User: The target is a replication protein from an unclassified Sporosarcina, possibly just one domain of it, and the binder is an antibody Fv.

Target sequence: MSILEKEPLQFDRALAAKIGFNESIVLQQLHALLLDSEDMEGQQWVCKSYNAWRVQFPFWSVDTIKRTIKKLEKAGYIHSKRVGQKEKWYSVNYETCTTEAITLLPVYSDEKN

Starting heavy (HC) and light (LC) chains: VH: EVQLVQSGAEVKKPGESLRISCKGSGYNFAIYAIEWVRQMPGKGLEWMGDILPYSGNPNYSPSFQGHVTISADKSISTAYLQWSSLKASDTAMYYCARDDFSQPTFLHYWGQGTLVTVSS VL: DIVMTQTPLSLPVTPGEPASISCKSSQSLDDDDDGDYELTWYLQKPGQSPQLLIYWVSKRDSGVPDRFSGSGSGTDFTLKISRVEAEDVGVYYCQNYDEDSNTFGQGTKLEIK

The two are predicted to dock like this:
Amino acid sequence: MSILEKEPLQFDRALAAKIGFNESIVLQQLHALLLDSEDMEGQQWVCKSYNAWRVQFPFWSVDTIKRTIKKLEKAGYIHSKRVGQKEKWYSVNYETCTTEAITLLPVYSDEKN
Amino acid sequence: EVQLVQSGAEVKKPGESLRISCKGSGYNFAIYAIEWVRQMPGKGLEWMGDILPYSGNPNYSPSFQGHVTISADKSISTAYLQWSSLKASDTAMYYCARDDFSQPTFLHYWGQGTLVTVSS
Amino acid sequence: DIVMTQTPLSLPVTPGEPASISCKSSQSLDDDDDGDYELTWYLQKPGQSPQLLIYWVSKRDSGVPDRFSGSGSGTDFTLKISRVEAEDVGVYYCQNYDEDSNTFGQGTKLEIK
């Protein structure tokens, strides 16, 4: 039983206002997942199918997850690369986040307060 | 250099089992999907399915779902295509292929093919 | 699945002359994802494994001569060879690849007449 599975999802009101509520939740969760992730070509990546994303966000449909992820990709906040038919590698574009003055919340394990 | 080396040609009878292999070298095998493509004699290419060795989760074309098993053993950098009971209609050339991670998912690297002949 | 229909199925060409191969999809191809899965062209020379030629509709793979070009959008895609050479003989396949579909066209056999 993973700490991430027990912890509430985080969002930032300012981020949600800037990029959208659903988008802020997904971006923040991807950031958290990258802590325990694969290093590929000098960047951290996690592998997910849309159904695996539904495990993270059981309150959304697959279509909602798809639309949210596509919006983040088109805005340049995340990168993805398809691998096989149903899976993708995902990473946060921290350069764009810095350029747009986006600060992601610390992951739960570093946040005792 | 990236290489995909397939197992040798097979001559089988209907009803026999078969597993053919595709060994990847020159790259991190686990993080790239291996795709399987069938080419029946004198016919075009047909996508059969894929597997990402990292996850171990295969995907199948609807035409091949339930007819073959795709698997991988990442400890020996090898993907497999397997039949429990061959049919004469399984006579074909079988290719494995891989995309390039730095580019989108399209098939950059191809194995040499494994010819499977199933006849009584 | 999306059906990819190639025309012609057989294409005899005089050396030095242009060639054009059509690939039509049964549905509009999704080009707004990360653009990576839309339409790809392969060449299978006699007795060889297929080789990548064009990806993302129009981008040549490394080492592919500039006499090859791809174009198209929506449901209609075209591969052109400005001047056919003897080494261009083989079967050309288009492919659409996304999370719901992975299909090849039926192939176009290019041969010298």

What is the site like?

Model: It consists mainly of strands, covering target residues 38 to 40, W45, C47 and 80 to 89, with Q85 and K86 in a loop. Helices add Y50, K66, K70 and K74. Numbering is sequential along each chain, with no antibody scheme. Structures and binding changes alike are predictions, not measurements. Each mutant is compared with the template, the best design so far.

User: What does D to E at LC position 32 do?

Model: The score is essentially unchanged, so the template stays. This CDR-L1 aspartate only grazes target K70 and K74, and the longer glutamate finds no steady partner.

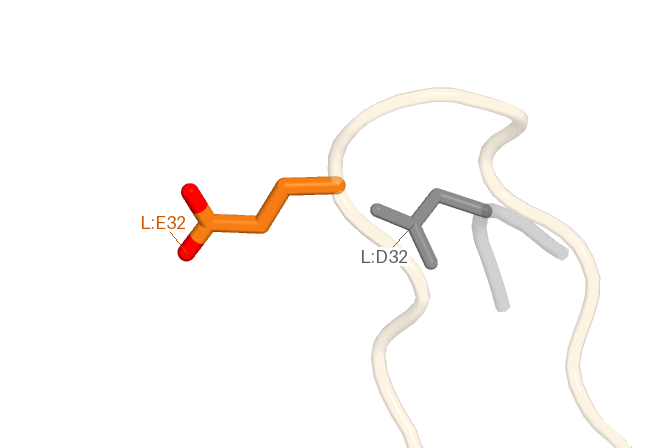
LC D to E at position 32, old binder overlaid on the new pose, with the old side chain gray and the new orange; target residues, blue in close-ups, are too distant to appear. Here and below, any dashes link polar atoms that lie close in one sampled model; some don't hold up in repeat predictions, and the text doesn't count them.

User: And Y to N at HC position 54?

Model: That mutant is inferior by the score. In CDR-H2, the tyrosine lies against target E38, C47 and W89, whereas asparagine just brushes E38. Losing the ring's broad packing surface probably explains the cost.

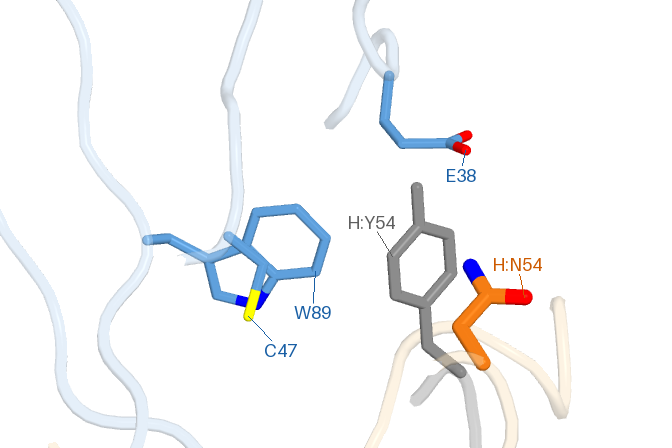
HC Y to N at position 54, with target E38, C47 and W89.

User: What about HC L to Y at position 52, Y to R at 54 and S to N at 55?

Model: By the score, the combination is inferior. HC Y52 keeps target V83 and trades E87 for C47 and W89. HC R54 gives up the ring's packing for a salt bridge to target E38, while HC N55 preserves the hydrogen bond to target E87. Removing the ring may hurt again, but the mutations cannot be separated.

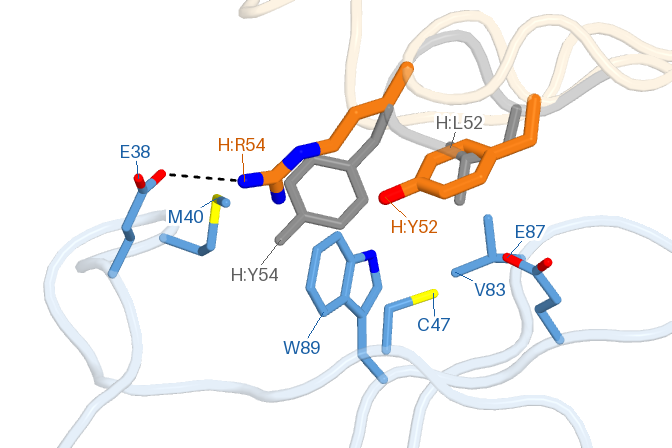
HC L to Y at position 52 and Y to R at 54, with target E38, M40, C47, V83, E87 and W89.

User: How does D to S at HC position 50 fare?

Model: It is far inferior by the score. The aspartate rests against target G84 and hydrogen-bonds to the Q85 backbone. Serine hardly reaches either, and HC W47 loses its packing on target Q85. The carboxylate seems to anchor this loop in a way a short hydroxyl cannot.

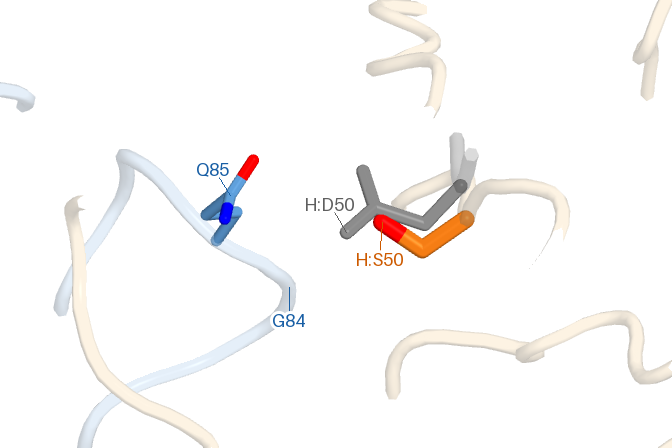
HC D to S at position 50, with target G84 and Q85.

User: What happens with A to I at HC position 33?

Model: The score marks it as far inferior, and no reliable complex is predicted. This CDR-H1 alanine sits directly against target V83, so there is probably no room for a larger, branched side chain.

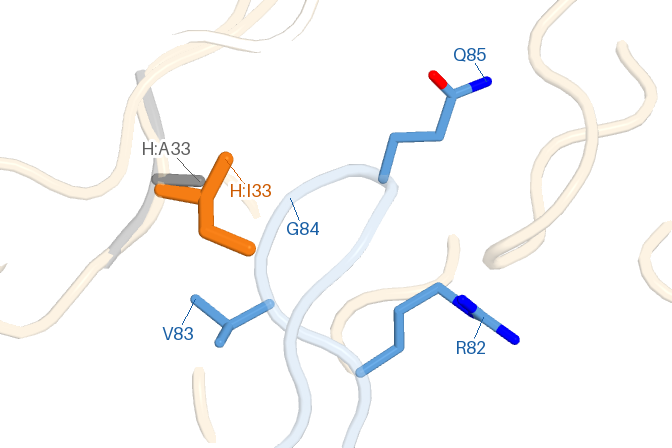
HC A to I at position 33, overlaid on the template's pose, with target R82, V83, G84 and Q85.

User: And HC A to Y at position 33, E to K at 35 and Y to V at 54?

Model: This mutant is far inferior by the score, with its placement uncertain. It adds bulk where alanine meets target V83, reverses a charge near target G84 and removes the ring beside target W89. Any of these could contribute.

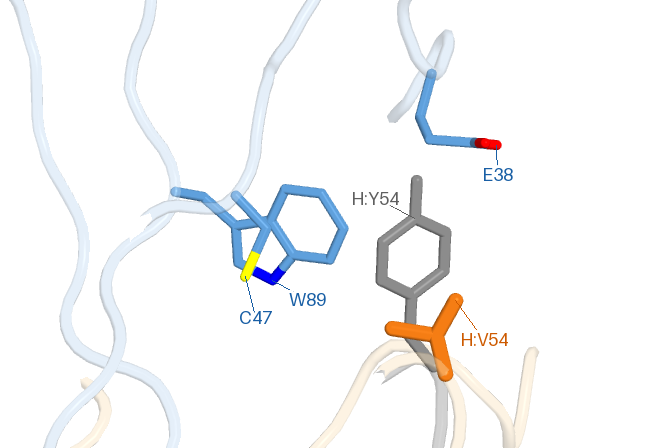
HC Y to V at position 54, overlaid on the template's pose, with target E38, C47 and W89.

User: What comes of D to E at HC position 99?

Model: It is level with the template by the score and is not kept. The CDR-H3 aspartate skims target R82, while glutamate reaches V83 and hydrogen-bonds to the G84 backbone. Meanwhile HC F101 loses its backbone bond to target K81, so gains and losses may cancel.

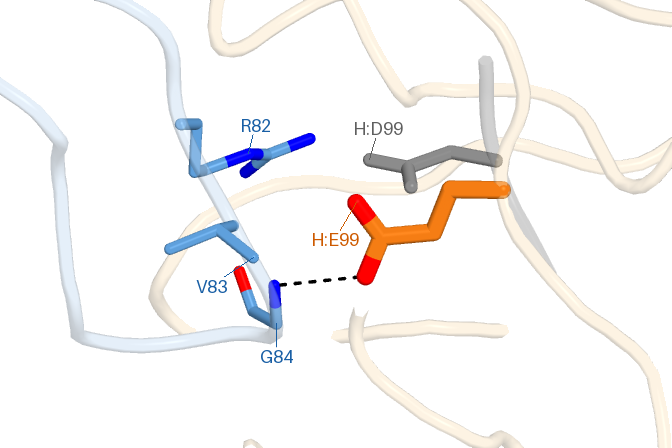
HC D to E at position 99, with target R82, V83 and G84.

User: What about HC I to F at position 31 and D to T at 50, with LC D to P at 100?

Model: Together they are far inferior by the score, and the model cannot dock the mutant with confidence. In the template, HC I31 packs against target M40 and W89, and LC D100 grazes target Q85 and K86. Losing HC D50 is a plausible cause, given the serine result, but is not isolated here.

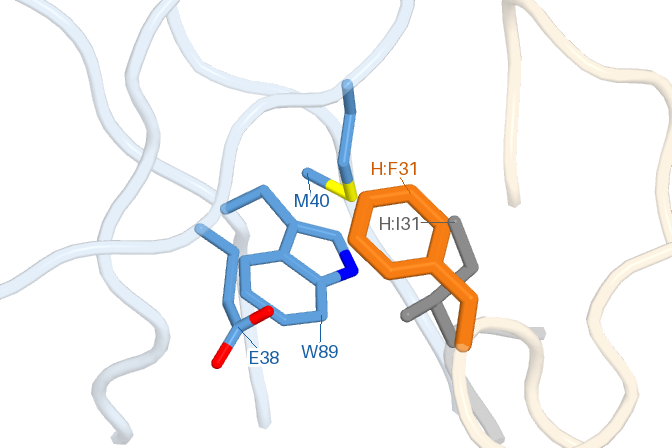
HC I to F at position 31, overlaid on the template's pose, with target E38, M40 and W89.

User: And HC P to L at position 53, with LC Y to N at 37 and D to T at 61?

Model: The result is far inferior by the score. None of these positions steadily touches the target before or after, and the shifts elsewhere do not explain the drop. An effect on the antibody's own loop shapes is possible.

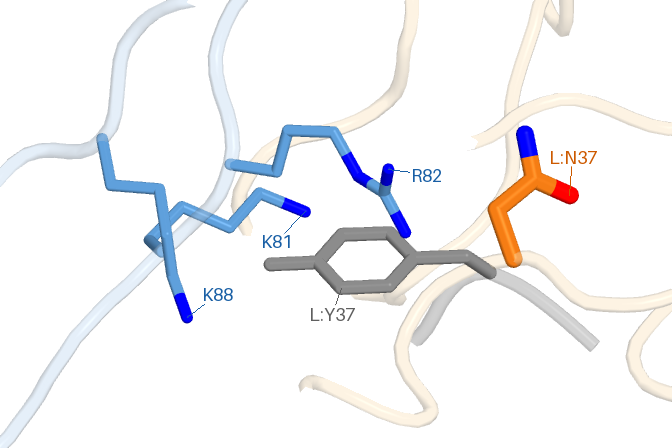
LC Y to N at position 37, with target K81, R82 and K88.

User: How does F to S at HC position 101 turn out?

Model: The score hardly moves, and the template stays. The CDR-H3 phenylalanine covers target M40, E41, W45, K81 and W89 and makes a backbone bond to K81, whereas serine makes only glancing contact. The contacts do not explain why so much packing is dispensable.

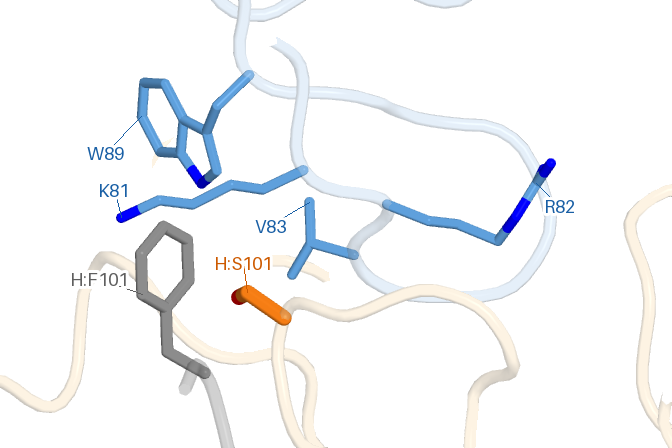
HC F to S at position 101, old binder overlaid on the new pose, with target K81, R82, V83 and W89.

User: And S to D at HC position 102?

Model: It about ties by the score and is set aside. Serine brushes target E41 and K81, and aspartate brushes only K81. The new negative charge forms no salt bridge with that lysine.

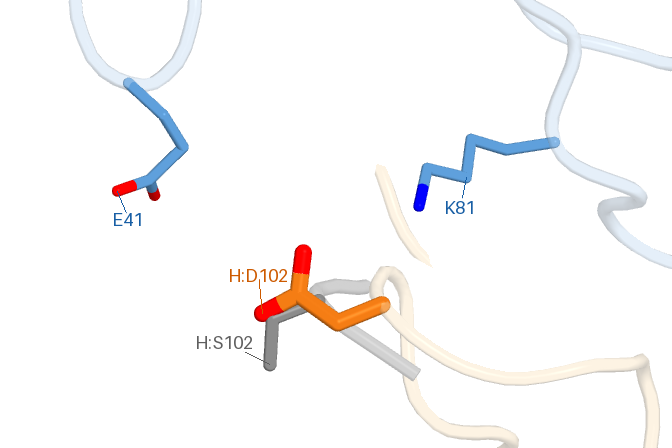
HC S to D at position 102, with target E41 and K81.

User: What does E to Y at LC position 99 do?

Model: The score shows no real difference, so glutamate stays. In CDR-L3, it packs against target Y50, forms a salt bridge with K66 and makes a backbone bond to K86. Tyrosine keeps the Y50 contact and backbone bond, and lies against both lysines. Packing apparently can stand in for the charge pair.

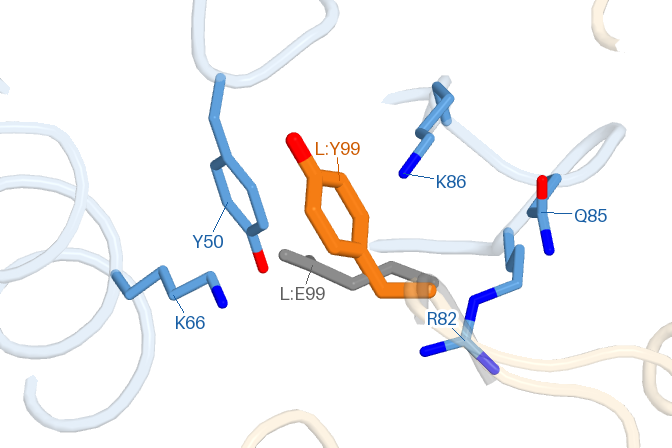
LC E to Y at position 99, with target Y50, K66, R82, Q85 and K86.

User: What about HC I to P at position 31, L to F at 52 and F to W at 101?

Model: This set is inferior by the score. HC P31 and W101 keep their predecessors' contacts, and HC F52 adds target C47 and W89. However, HC Y54 loses target C47, and HC S55 loses its bond to target E87. The new ring at 52 may crowd its neighbours, though it is not tested alone.

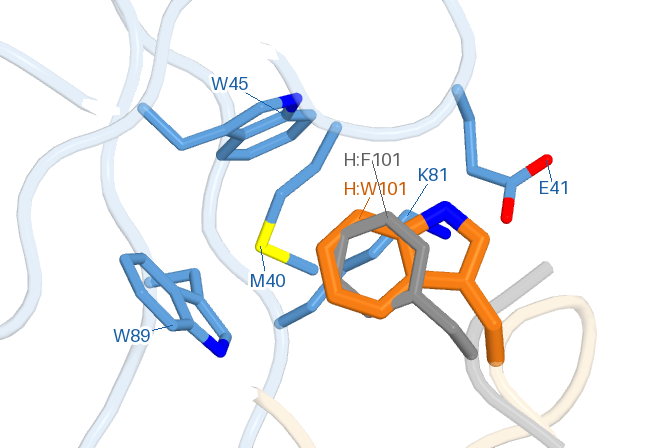
HC F to W at position 101, with target M40, E41, W45, K81 and W89.

User: And HC Y to F at position 54 and S to T at 55, with LC E to K at 99?

Model: By the score it is far inferior, and no trustworthy binding arrangement emerges. LC K99 would put a positive charge near target K66 and K86, which suggests repulsion. The HC mutations, beside target E38 and E87, look milder but could share the cost.

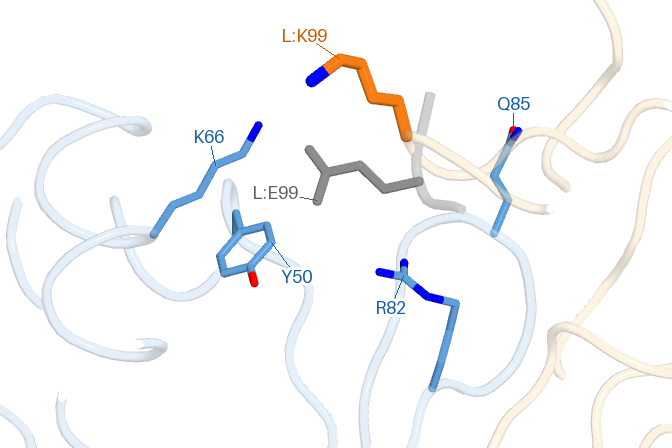
LC E to K at position 99, overlaid on the template's pose, with target Y50, K66, R82 and Q85.

User: What about HC A to R at position 30 and I to F at 31, with LC D to T at 98?

Model: This mutant is superior by the score and becomes the template. HC A30 has no steady contact, but arginine reaches target E38 for a salt bridge. HC F31 keeps the packing on target M40 and W89 and the backbone bond to W89, and adds E38. LC position 98 still only skims target R82 and Q85, while nearby LC D100 gains a salt bridge to target K86. No single mutation can take the credit, but F31, also present in an earlier far inferior mutant, is evidently tolerated here.

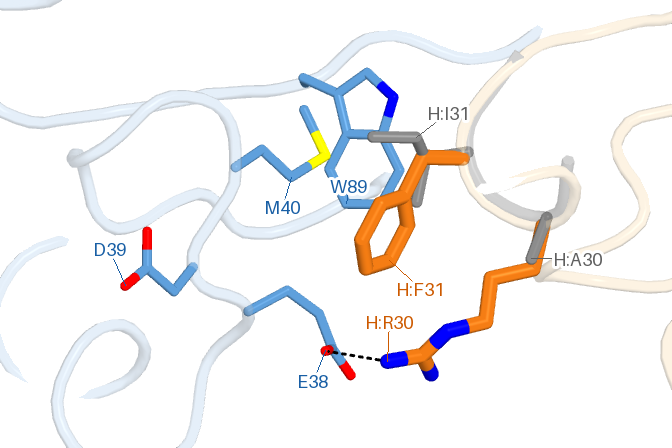
HC A to R at position 30 and I to F at 31, with target E38, D39, M40 and W89.

User: And D to E at HC position 100?

Model: The score rates it superior, so it is carried forward. Aspartate has no steady contact, and glutamate merely brushes target R82. Around it, though, HC D99 gains a hydrogen bond to the target's G84 backbone, and HC S102 and Q103 to the R82 backbone. Despite some lost contacts, the benefit may come from CDR-H3 settling along this strand.

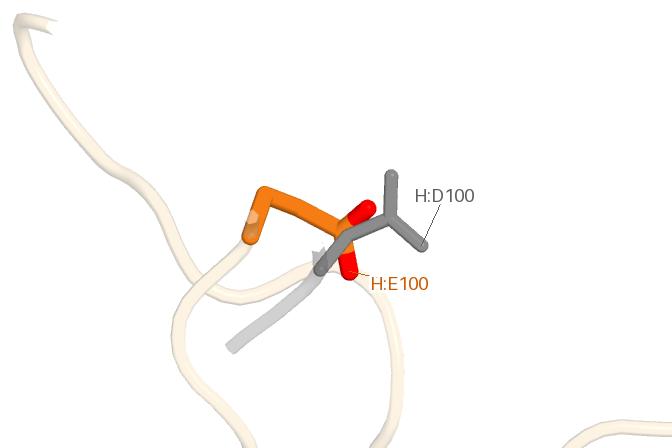
HC D to E at position 100, with no target residue close enough to draw.

User: What does L to N at HC position 52 do?

Model: It is superior by the score and becomes the template. Leucine by now packs only against target V83. Asparagine keeps that contact, reaches E87 and hydrogen-bonds to it. A compact amide probably suits this partly charged spot better than leucine or the rings in the earlier combinations.

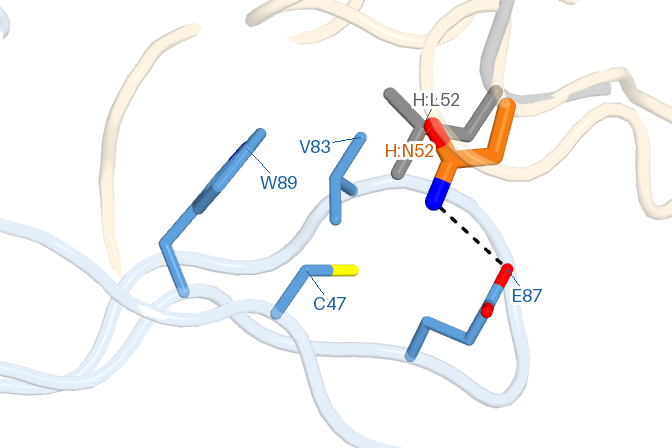
HC L to N at position 52, with target C47, V83, E87 and W89.

User: Which design is best overall?

Model: That last mutant, which is far superior to the start by the score and has a confidently predicted interface. It carries HC R30, F31, N52 and E100, plus LC T98.

Its sequences: VH: EVQLVQSGAEVKKPGESLRISCKGSGYNFRFYAIEWVRQMPGKGLEWMGDINPYSGNPNYSPSFQGHVTISADKSISTAYLQWSSLKASDTAMYYCARDEFSQPTFLHYWGQGTLVTVSS VL: DIVMTQTPLSLPVTPGEPASISCKSSQSLDDDDDGDYELTWYLQKPGQSPQLLIYWVSKRDSGVPDRFSGSGSGTDFTLKISRVEAEDVGVYYCQNYTEDSNTFGQGTKLEIK

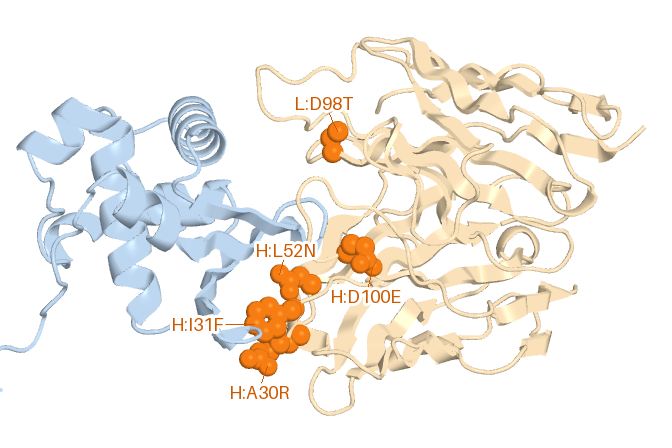
The final complex, target pale blue and binder pale orange, with side chains that differ from the start as orange spheres.

User: So what does this target want from a binder?

Model: The predictions favor a close fit around target residues 82 to 89: a small HC A33 against V83, and HC D50 bonding to the Q85 backbone. They favor hydrogen-bond donors around target E87, supplied by HC N52, S55 and N57, and an aromatic HC Y54 against target C47 and W89. HC F31 over target M40 and W89 and HC R30 beside target E38 are favored as part of a group. Glutamate at HC 100 seems to help indirectly, through CDR-H3's bonds to the target backbone.

The target's K66, K70 and K86 meet acidic LC E99, D31 and D100, although tyrosine serves about as well at LC 99. HC 101 tolerates a small residue.

The predictions argue against bulk at HC 33, shortening HC D50 and removing the ring at HC 54. Less certainly, since these appear only in combinations, they discourage rings at HC 52, a positive charge at LC 99, and changing HC P53, LC Y37 and LC D61 together.